# A minibinder against a Vibrio sex pilus assembly protein

The target was a sex pilus assembly and synthesis protein from Vibrio, or possibly one domain of it.

Target sequence: MKKTLLISGFLISSLGLAAPSYAVNEKDCAIWLCLPQGFPSGCGDAKSAFKDRLKKFKPPLPDFGQCIVKDAPIQGATMTSRETPAARMQDGSFIDGQKCVRYVDSGGQDHQLIWEPKGCVSTWYFTETFMDGQKYGNKYYYQR

The starting design was an 87-residue minibinder with two helices and four strands.

Starting sequence: GIREYLLNLDDKGEVHSYDEDGEPAELSPESREVVRRIFEEAREKGLSEEEVEELVERYKPLVPKIRRIEPAFTSKGKLVMRVYEEQ

Here is the predicted structure of the unmutated complex.
Amino acid sequence: MKKTLLISGFLISSLGLAAPSYAVNEKDCAIWLCLPQGFPSGCGDAKSAFKDRLKKFKPPLPDFGQCIVKDAPIQGATMTSRETPAARMQDGSFIDGQKCVRYVDSGGQDHQLIWEPKGCVSTWYFTETFMDGQKYGNKYYYQR
Amino acid sequence: GIREYLLNLDDKGEVHSYDEDGEPAELSPESREVVRRIFEEAREKGLSEEEVEELVERYKPLVPKIRRIEPAFTSKGKLVMRVYEEQ
Repeated sequence: MKKTLLISGFLISSLGLAAPSYAVNEKDCAIWLCLPQGFPSGCGDAKSAFKDRLKKFKPPLPDFGQCIVKDAPIQGATMTSRETPAARMQDGSFIDGQKCVRYVDSGGQDHQLIWEPKGCVSTWYFTETFMDGQKYGNKYYYQR
Repeated sequence: GIREYLLNLDDKGEVHSYDEDGEPAELSPESREVVRRIFEEAREKGLSEEEVEELVERYKPLVPKIRRIEPAFTSKGKLVMRVYEEQ
């Protein structure tokens, strides 16, 4: 397939990702197996890789299509994931699907920091995984 | 290190930035420009939170010292952003 003029900008933006086998990290790919179980015994390397991805502001999980995982359902199953924010509350609970929004309200009173929802302290996140569109394992909460 | 800024847009379309304690604090000039464009496009097109997050992903790479942009809408429907900038 040859695209003469319209491809140059397209190819530049995707060149870094055009070689999937270079970027495959076995420890990163193990997160697909370990995260849904809450990183049990034997998942220490995967948990470290997961924390490193968070520190580097990467997605919690690598692209599944670039992973060769021995224990993954190689036989036709596909895994996906979704990261969702959760407001961490002062009592230690979470409100799933919400951020702890912090901003300065300058409309009515000067220099007031506002937190929404009231009583929130930080934004956490959780990841859910799906196998062939069905919920797989448990959601896993973390800070970024 | 990384510094966190709290950003909002006033009714005149001007971006204001503050530190974690709510005191005025300036982003770098290039970061301010990227943030201004995000606020401007979001307001002009009436973008949803999901659409703003997509917009952020397009603009953030233009300024490498921006490590993360977290957009959000207040309970009154105003867009705000939390920006993490490498110092």

The site on the target centred on a strand running from Val101 to Val104, with Glu116, Thr123 and Tyr125 on other strands and Phe57, Lys99 and Arg144 in loops. All structures were predicted, and effects on binding were judged in silico from a model's interface score, with nothing measured. Each mutant was built on the current lead, initially the starting design, and compared with it.

## The edge facing Arg102 and Val104

E20A replaced a binder loop glutamate whose backbone hydrogen-bonded to the target's Arg102. The predicted effect was neutral, and the lead stood. Ala20 only grazed the target's Arg102 and Leu113, so neither the acid nor that hydrogen bond seemed to matter much.

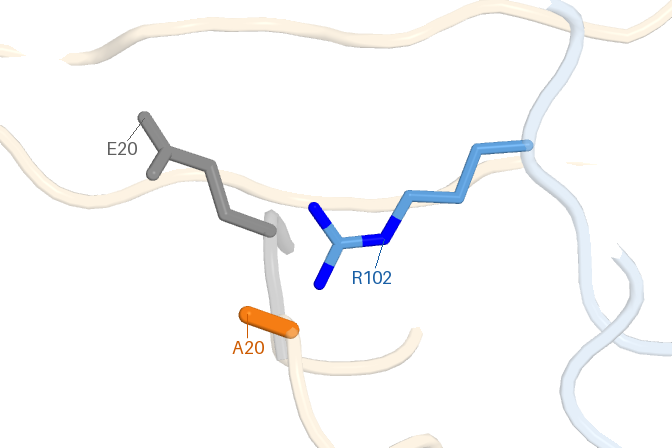
E20A beside the target's Arg102, with the old side chain in gray, the new one in orange and target residues in blue. In every panel, a dashed line is a polar contact in that particular model; the description keeps to bonds found in a majority of the models.

Y18I changed a tyrosine on the binder's second strand that lay against the target's Val104. The mutant was level with the lead by the score and was not kept. Ile18 made only glancing contact with Val104 and Leu113, and the binder's Asn8 lost its hydrogen bond to the Val104 backbone. New contacts elsewhere, including binder Tyr84 on target Phe57, may have compensated.

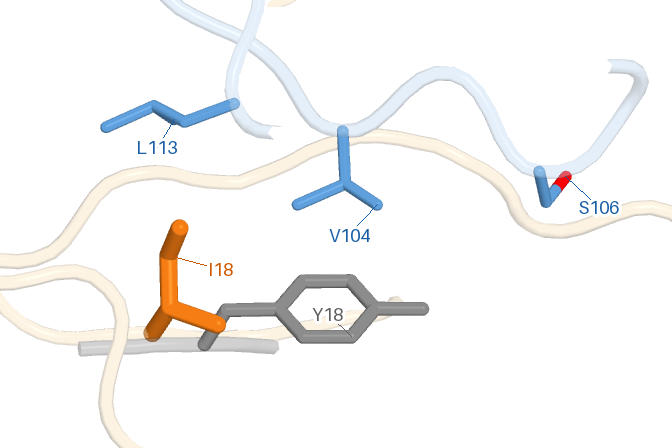
Y18I with the target's Val104, Ser106 and Leu113.

E20Q put an amide in place of the glutamate whose backbone bonded to the target's Arg102. Predicted binding was essentially unchanged, so Glu20 stayed. Gln20 preserved the backbone bond. Together with the alanine, this suggested that a negative charge here contributed little, despite the arginine nearby.

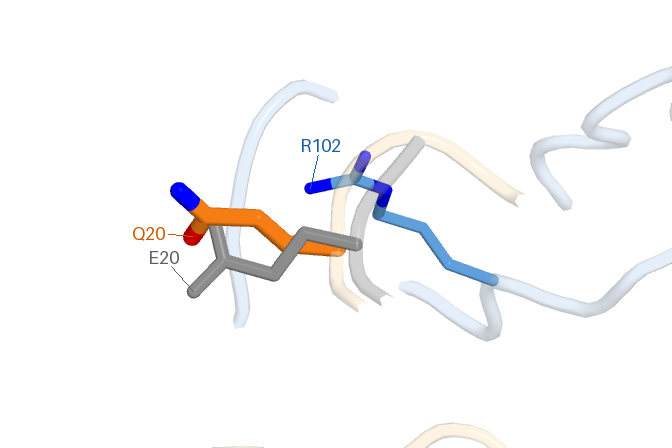
E20Q next to the target's Arg102.

Y18S swapped the binder's ring on target Val104 for a small hydroxyl side chain. This too was predicted to leave binding about where it was, and it was set aside. Ser18 hardly reached Val104, but the binder's His16 now rested against it. The aromatic ring appeared dispensable, perhaps because other contacts could make up for it.

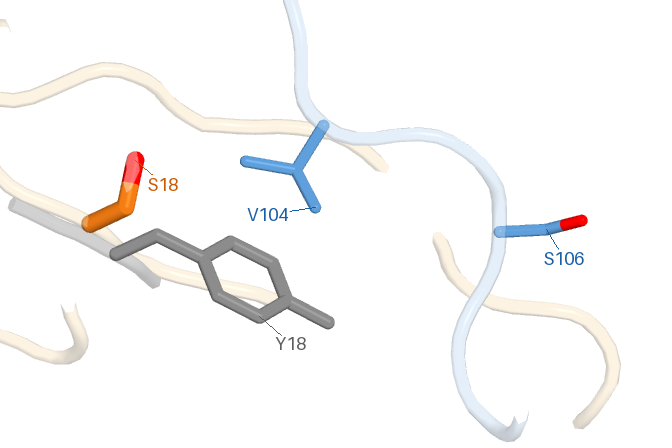
Y18S with the target's Val104 and Ser106.

## Around Tyr103 and Glu116

V80L lengthened a valine on the binder's fourth strand that sat against the target's Tyr103. The substitution was predicted to weaken binding and was dropped. Leu80 touched both Val101 and Tyr103 of the target, and binder Tyr84 gained contact with target Phe57, so the contacts do not explain the loss. Possibly the compact, β-branched valine suited the strand and the available space better.

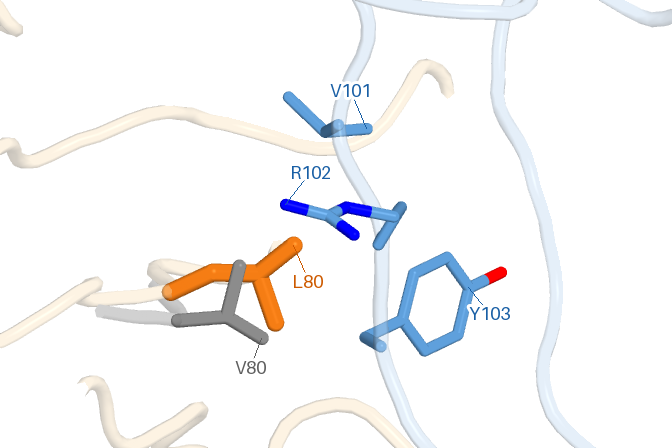
V80L against the target's Val101, Arg102 and Tyr103.

S75F altered a binder loop serine that hydrogen-bonded to the target's Glu116 through both backbone and side chain. The score did not separate mutant from lead, and serine was retained. Phe75 kept the backbone bond and lay against the target's Glu116 and Pro117, apparently trading the hydroxyl's bond for packing of similar worth.

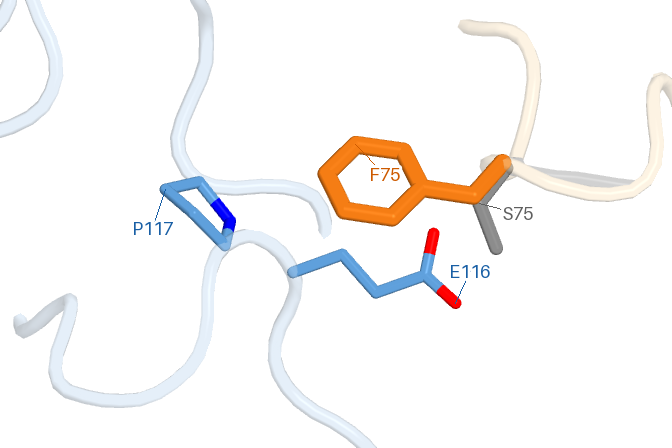
Position 75 in the S75F mutant, with the target's Glu116 and Pro117.

## The binder's helices

K60A shortened a lysine on the binder's second helix that had no persistent contact with the target. The predicted effect was positive, and this mutant became the current lead. Ala60 and its neighbour Pro61 both settled against the target's Phe57, while binder Leu6 met target Tyr103 and binder Arg68 met target Arg144. Removing a long, charged side chain probably let the helix approach the ring, in a region already rich in positive charge.

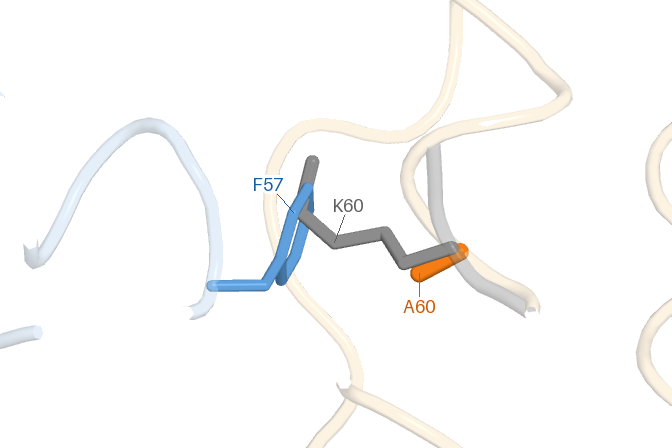
K60A near the target's Phe57, with the old binder superimposed on the new pose.

R32E reversed a charge on the binder's first helix, at a position with no lasting target contact. It made no appreciable difference to predicted binding and was not carried forward. Glu32 also stayed clear of the target, and the contact between binder Leu6 and target Tyr103 lapsed. The charge was presumably too remote to count.

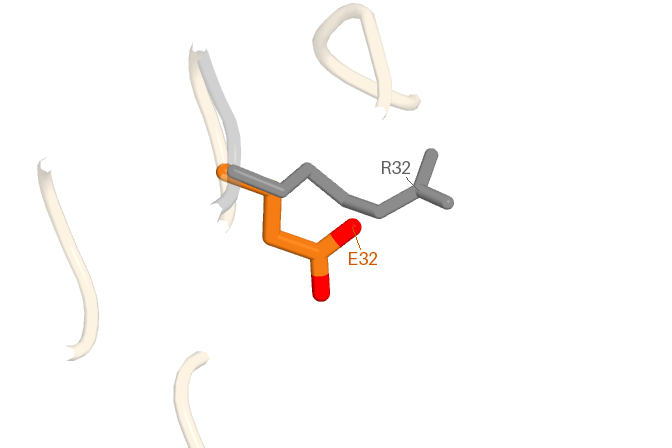
R32E, with no target residue close enough to be drawn.

## The strands facing Lys99, Arg102 and Tyr125

R82T replaced an arginine on the binder's fourth strand that hydrogen-bonded to the backbone of target Cys100 and lay against target Arg102, bringing like charges together. The mutant was superior by the score and took over as the current lead. Thr82 scarcely touched Arg102. On the binder's third strand, Glu70 gained packing and a salt bridge with target Lys99, and Arg68 bonded to the backbone of target Thr123, although the backbone bond from binder Glu20 was lost. Relief of repulsion was a likely cause, and the smaller side chain may also have let the strands seat better.

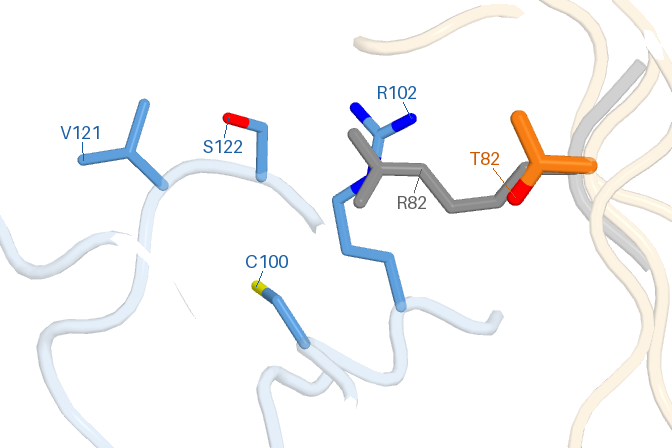
R82T with the target's Cys100, Arg102, Val121 and Ser122.

I66K, P71K and A72I were made together. The binder's Ile66, in a loop, had brushed target Phe57; on the third strand, the Pro71 backbone had bonded to target Lys99 and Ala72 had sat against target Val101. The predicted effect was strongly negative, and the set was discarded. The model could not place this binder with confidence, so no new contacts could be read. Added lysines near a basic surface and extra bulk against Val101 were both plausible causes, but neither was tested alone.

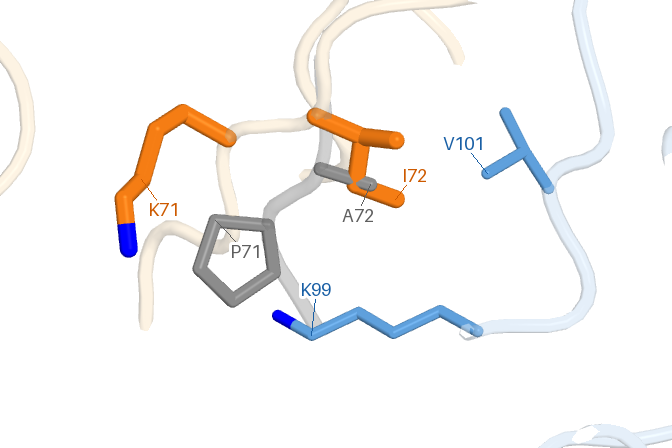
A72I and P71K with the target's Lys99 and Val101.

E70R reversed the charge of the binder glutamate that lay against the target's Lys99, Thr123 and Tyr125, forming a salt bridge to the lysine and a hydrogen bond to the tyrosine. This mutant proved inferior by the score, so Glu70 remained. Arg70 kept the Thr123 contact and the Tyr125 bond and reached the backbone of target Arg144, but it no longer engaged Lys99. The binder's Arg68 also gave up its bond to Thr123. The new contacts apparently could not replace an acid paired with Lys99.

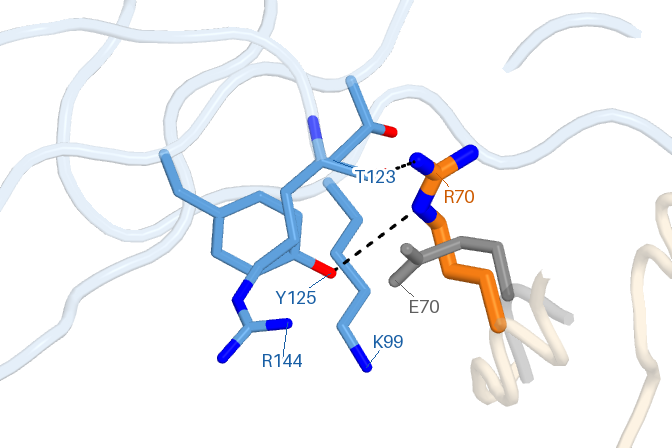
E70R among the target's Lys99, Thr123, Tyr125 and Arg144.

R68L, A72E and F73W all fell on the binder's third strand. Arg68 had bonded to the target's Thr123 backbone and leaned on Arg144, Ala72 had rested on target Val101, and Phe73 had only skimmed that valine. Together they were predicted to weaken binding greatly, and none was kept. The pose shifted, leaving Leu68 without a stable contact, while Glu72 still met Val101 and Trp73 grazed it. The salt bridges from binder Glu49 and Glu53 to target Lys99 disappeared, as did the contact of Ala60 with target Phe57. Losing the arginine's hydrogen bond or pressing an acid against a valine could each have contributed.

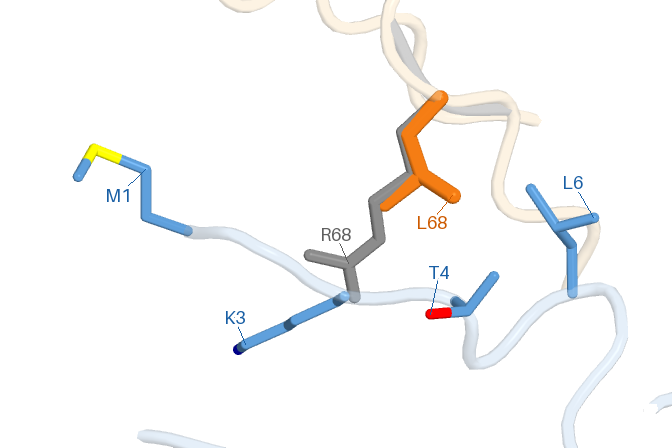
R68L with the target's Met1, Lys3, Thr4 and Leu6, the old binder overlaid on the new pose.

## The second helix and the neighbouring strands

D21N, E53M and E57M removed three acids from the binder. Asp21, in a loop, had lightly touched target Leu113; on the second helix, Glu53 had formed a salt bridge with target Lys99 and Glu57 had just reached target Phe57. The combination was predicted to strengthen binding and became the current lead. Its new contacts were all faint: Asn21 with Leu113, Met53 with Lys99 and Tyr125, and Met57 with the target's Phe57, Lys58 and Arg144. They do not readily explain the gain, and no single substitution can be credited. The Glu53 salt bridge was evidently expendable in this setting, perhaps because binder Glu49 and Glu70 still paired with Lys99.

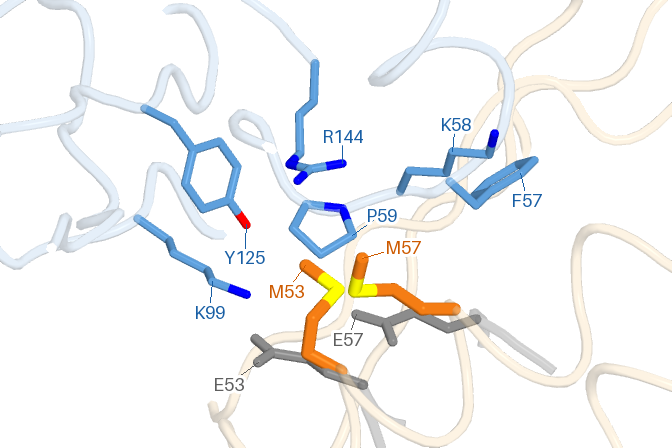
E57M and E53M facing the target's Phe57, Lys58, Lys99, Tyr125 and Arg144.

M57W, P61V and P71Y changed the binder methionine that skimmed the target's Phe57, Lys58 and Arg144, the proline resting on Phe57, and the proline whose backbone bonded to target Lys99. The result was far inferior by the score, and the lead held. Trp57 lay against Phe57 and Arg144, Val61 made little contact with target Lys56 and Phe57, and Tyr71 kept the backbone bond. Binder Glu49 and Glu70 no longer packed against Lys99, and Arg68 lost its bond to target Thr123. The bulky rings, or the loss of the prolines' backbone restraint, may have disturbed the fit.

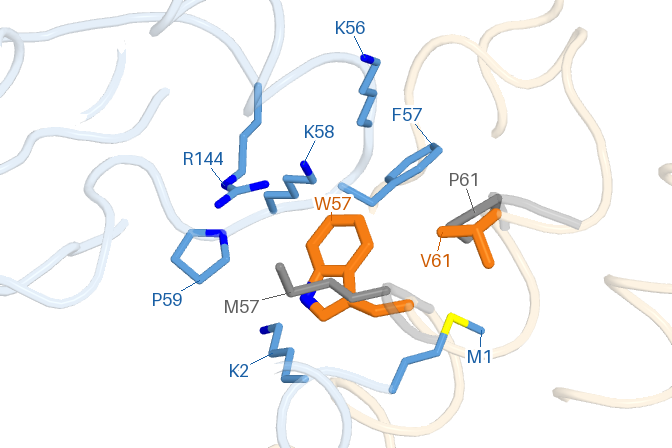
M57W and P61V near the target's Lys56, Phe57, Lys58, Pro59 and Arg144.

M57E, R68K and S75R involved the binder's Met57, loosely near target Phe57, Lys58 and Arg144; Arg68, bonded to the target's Thr123 backbone; and Ser75, bonded to target Glu116. A large negative effect was predicted, and the mutant was rejected. The restored Glu57 only brushed Phe57, and Lys68 lay against Arg144 without the Thr123 bond. Arg75 kept the backbone bond to Glu116 and packed against it, but formed no salt bridge. Since phenylalanine had been tolerated at 75, loss of the hydroxyl alone seemed an unlikely cause. Lysine may have been a poor stand-in for the guanidinium at 68, though that change was not isolated.

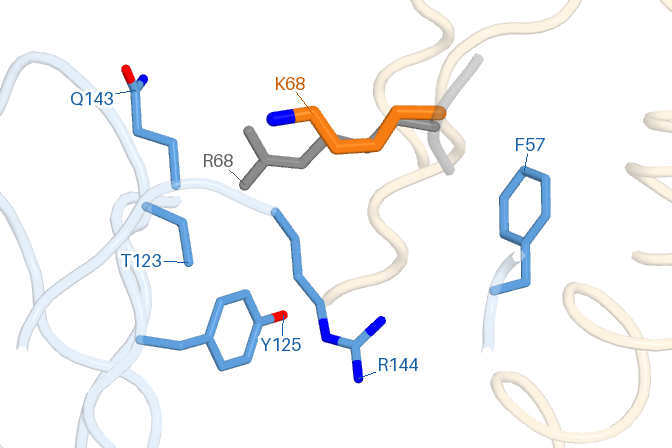
R68K with the target's Phe57, Thr123, Tyr125, Gln143 and Arg144.

L6E, E70W and T82Q were combined across the binder's strands. Leu6 had lain against target Arg102, Thr82 had barely reached it, and Glu70 had engaged the target's Lys99, Thr123 and Tyr125. Binding was predicted to weaken sharply, and the lead was unchanged. In a shifted pose, Glu6 formed a salt bridge with Arg102 and Gln82 bonded to the target's Cys100 backbone. Trp70 packed against target Ile12, Lys99 and Tyr125, keeping the tyrosine hydrogen bond but not the salt bridge. Binder Ala60 and Pro61 left target Phe57. Loss of the acid at 70 would fit the E70R result, although the other substitutions may have shared the blame.

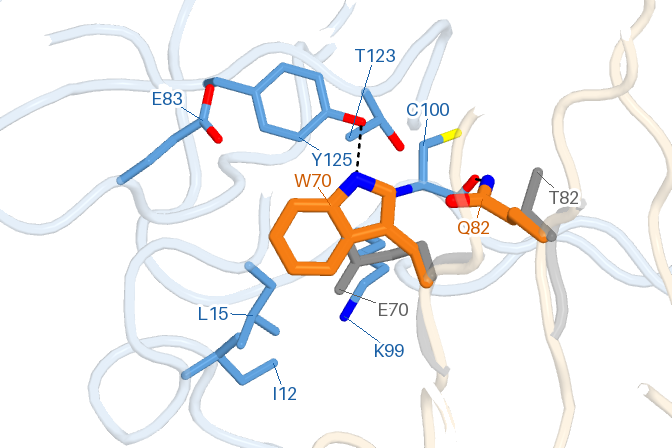
E70W and T82Q with the target's Ile12, Lys99, Cys100, Thr123 and Tyr125, the old binder superimposed on the new pose.

## The whole interface

The best design carried D21N, E53M, E57M, K60A and R82T. It was far superior to the start by the score, and its interface was predicted with confidence.

Final sequence: GIREYLLNLDDKGEVHSYDENGEPAELSPESREVVRRIFEEAREKGLSEEEVMELVMRYAPLVPKIRRIEPAFTSKGKLVMTVYEEQ

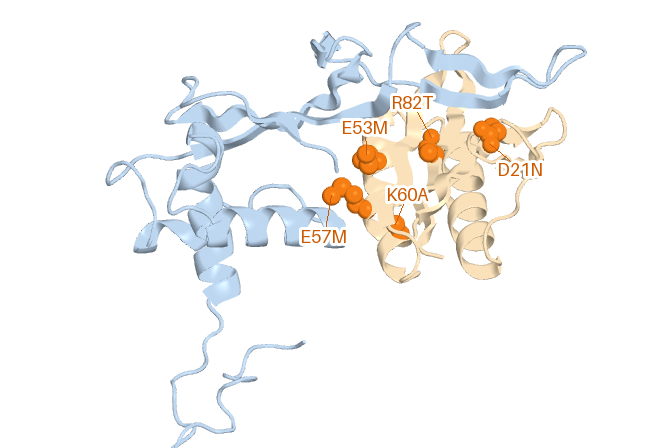
The final complex, with the target in pale blue, the binder in pale orange and side chains that differ from the start as orange spheres.

The predictions favored acids around the target's Lys99, supplied by binder Glu70 and Glu49, with Glu70 also bonding to target Tyr125. They favored a small residue at binder position 60, which with Pro61 covered target Phe57. Near target Arg102 they preferred a short, neutral side chain at 82, while binder Glu4, Leu6 and Tyr84 provided a salt bridge, packing and a hydrogen bond to that arginine.

The target's Val101 and Tyr103 were met by compact binder residues, Ala72, Thr74 and Val80, and valine was preferred over leucine at 80. The binder's Arg68 and Pro71, bonded to the target's Thr123 backbone and Lys99 respectively, looked worth keeping, though they and Ala72 were changed only in combinations. Positions 18, 20, 32 and 75 tolerated the single substitutions tried.

The predictions argued against arginine at binder positions 70 and 82, where it faced the target's own positive charges, and against lysine at 60. Additional contacts did not by themselves improve predicted binding, particularly when the hold on the target's Lys99 or Phe57 was loosened.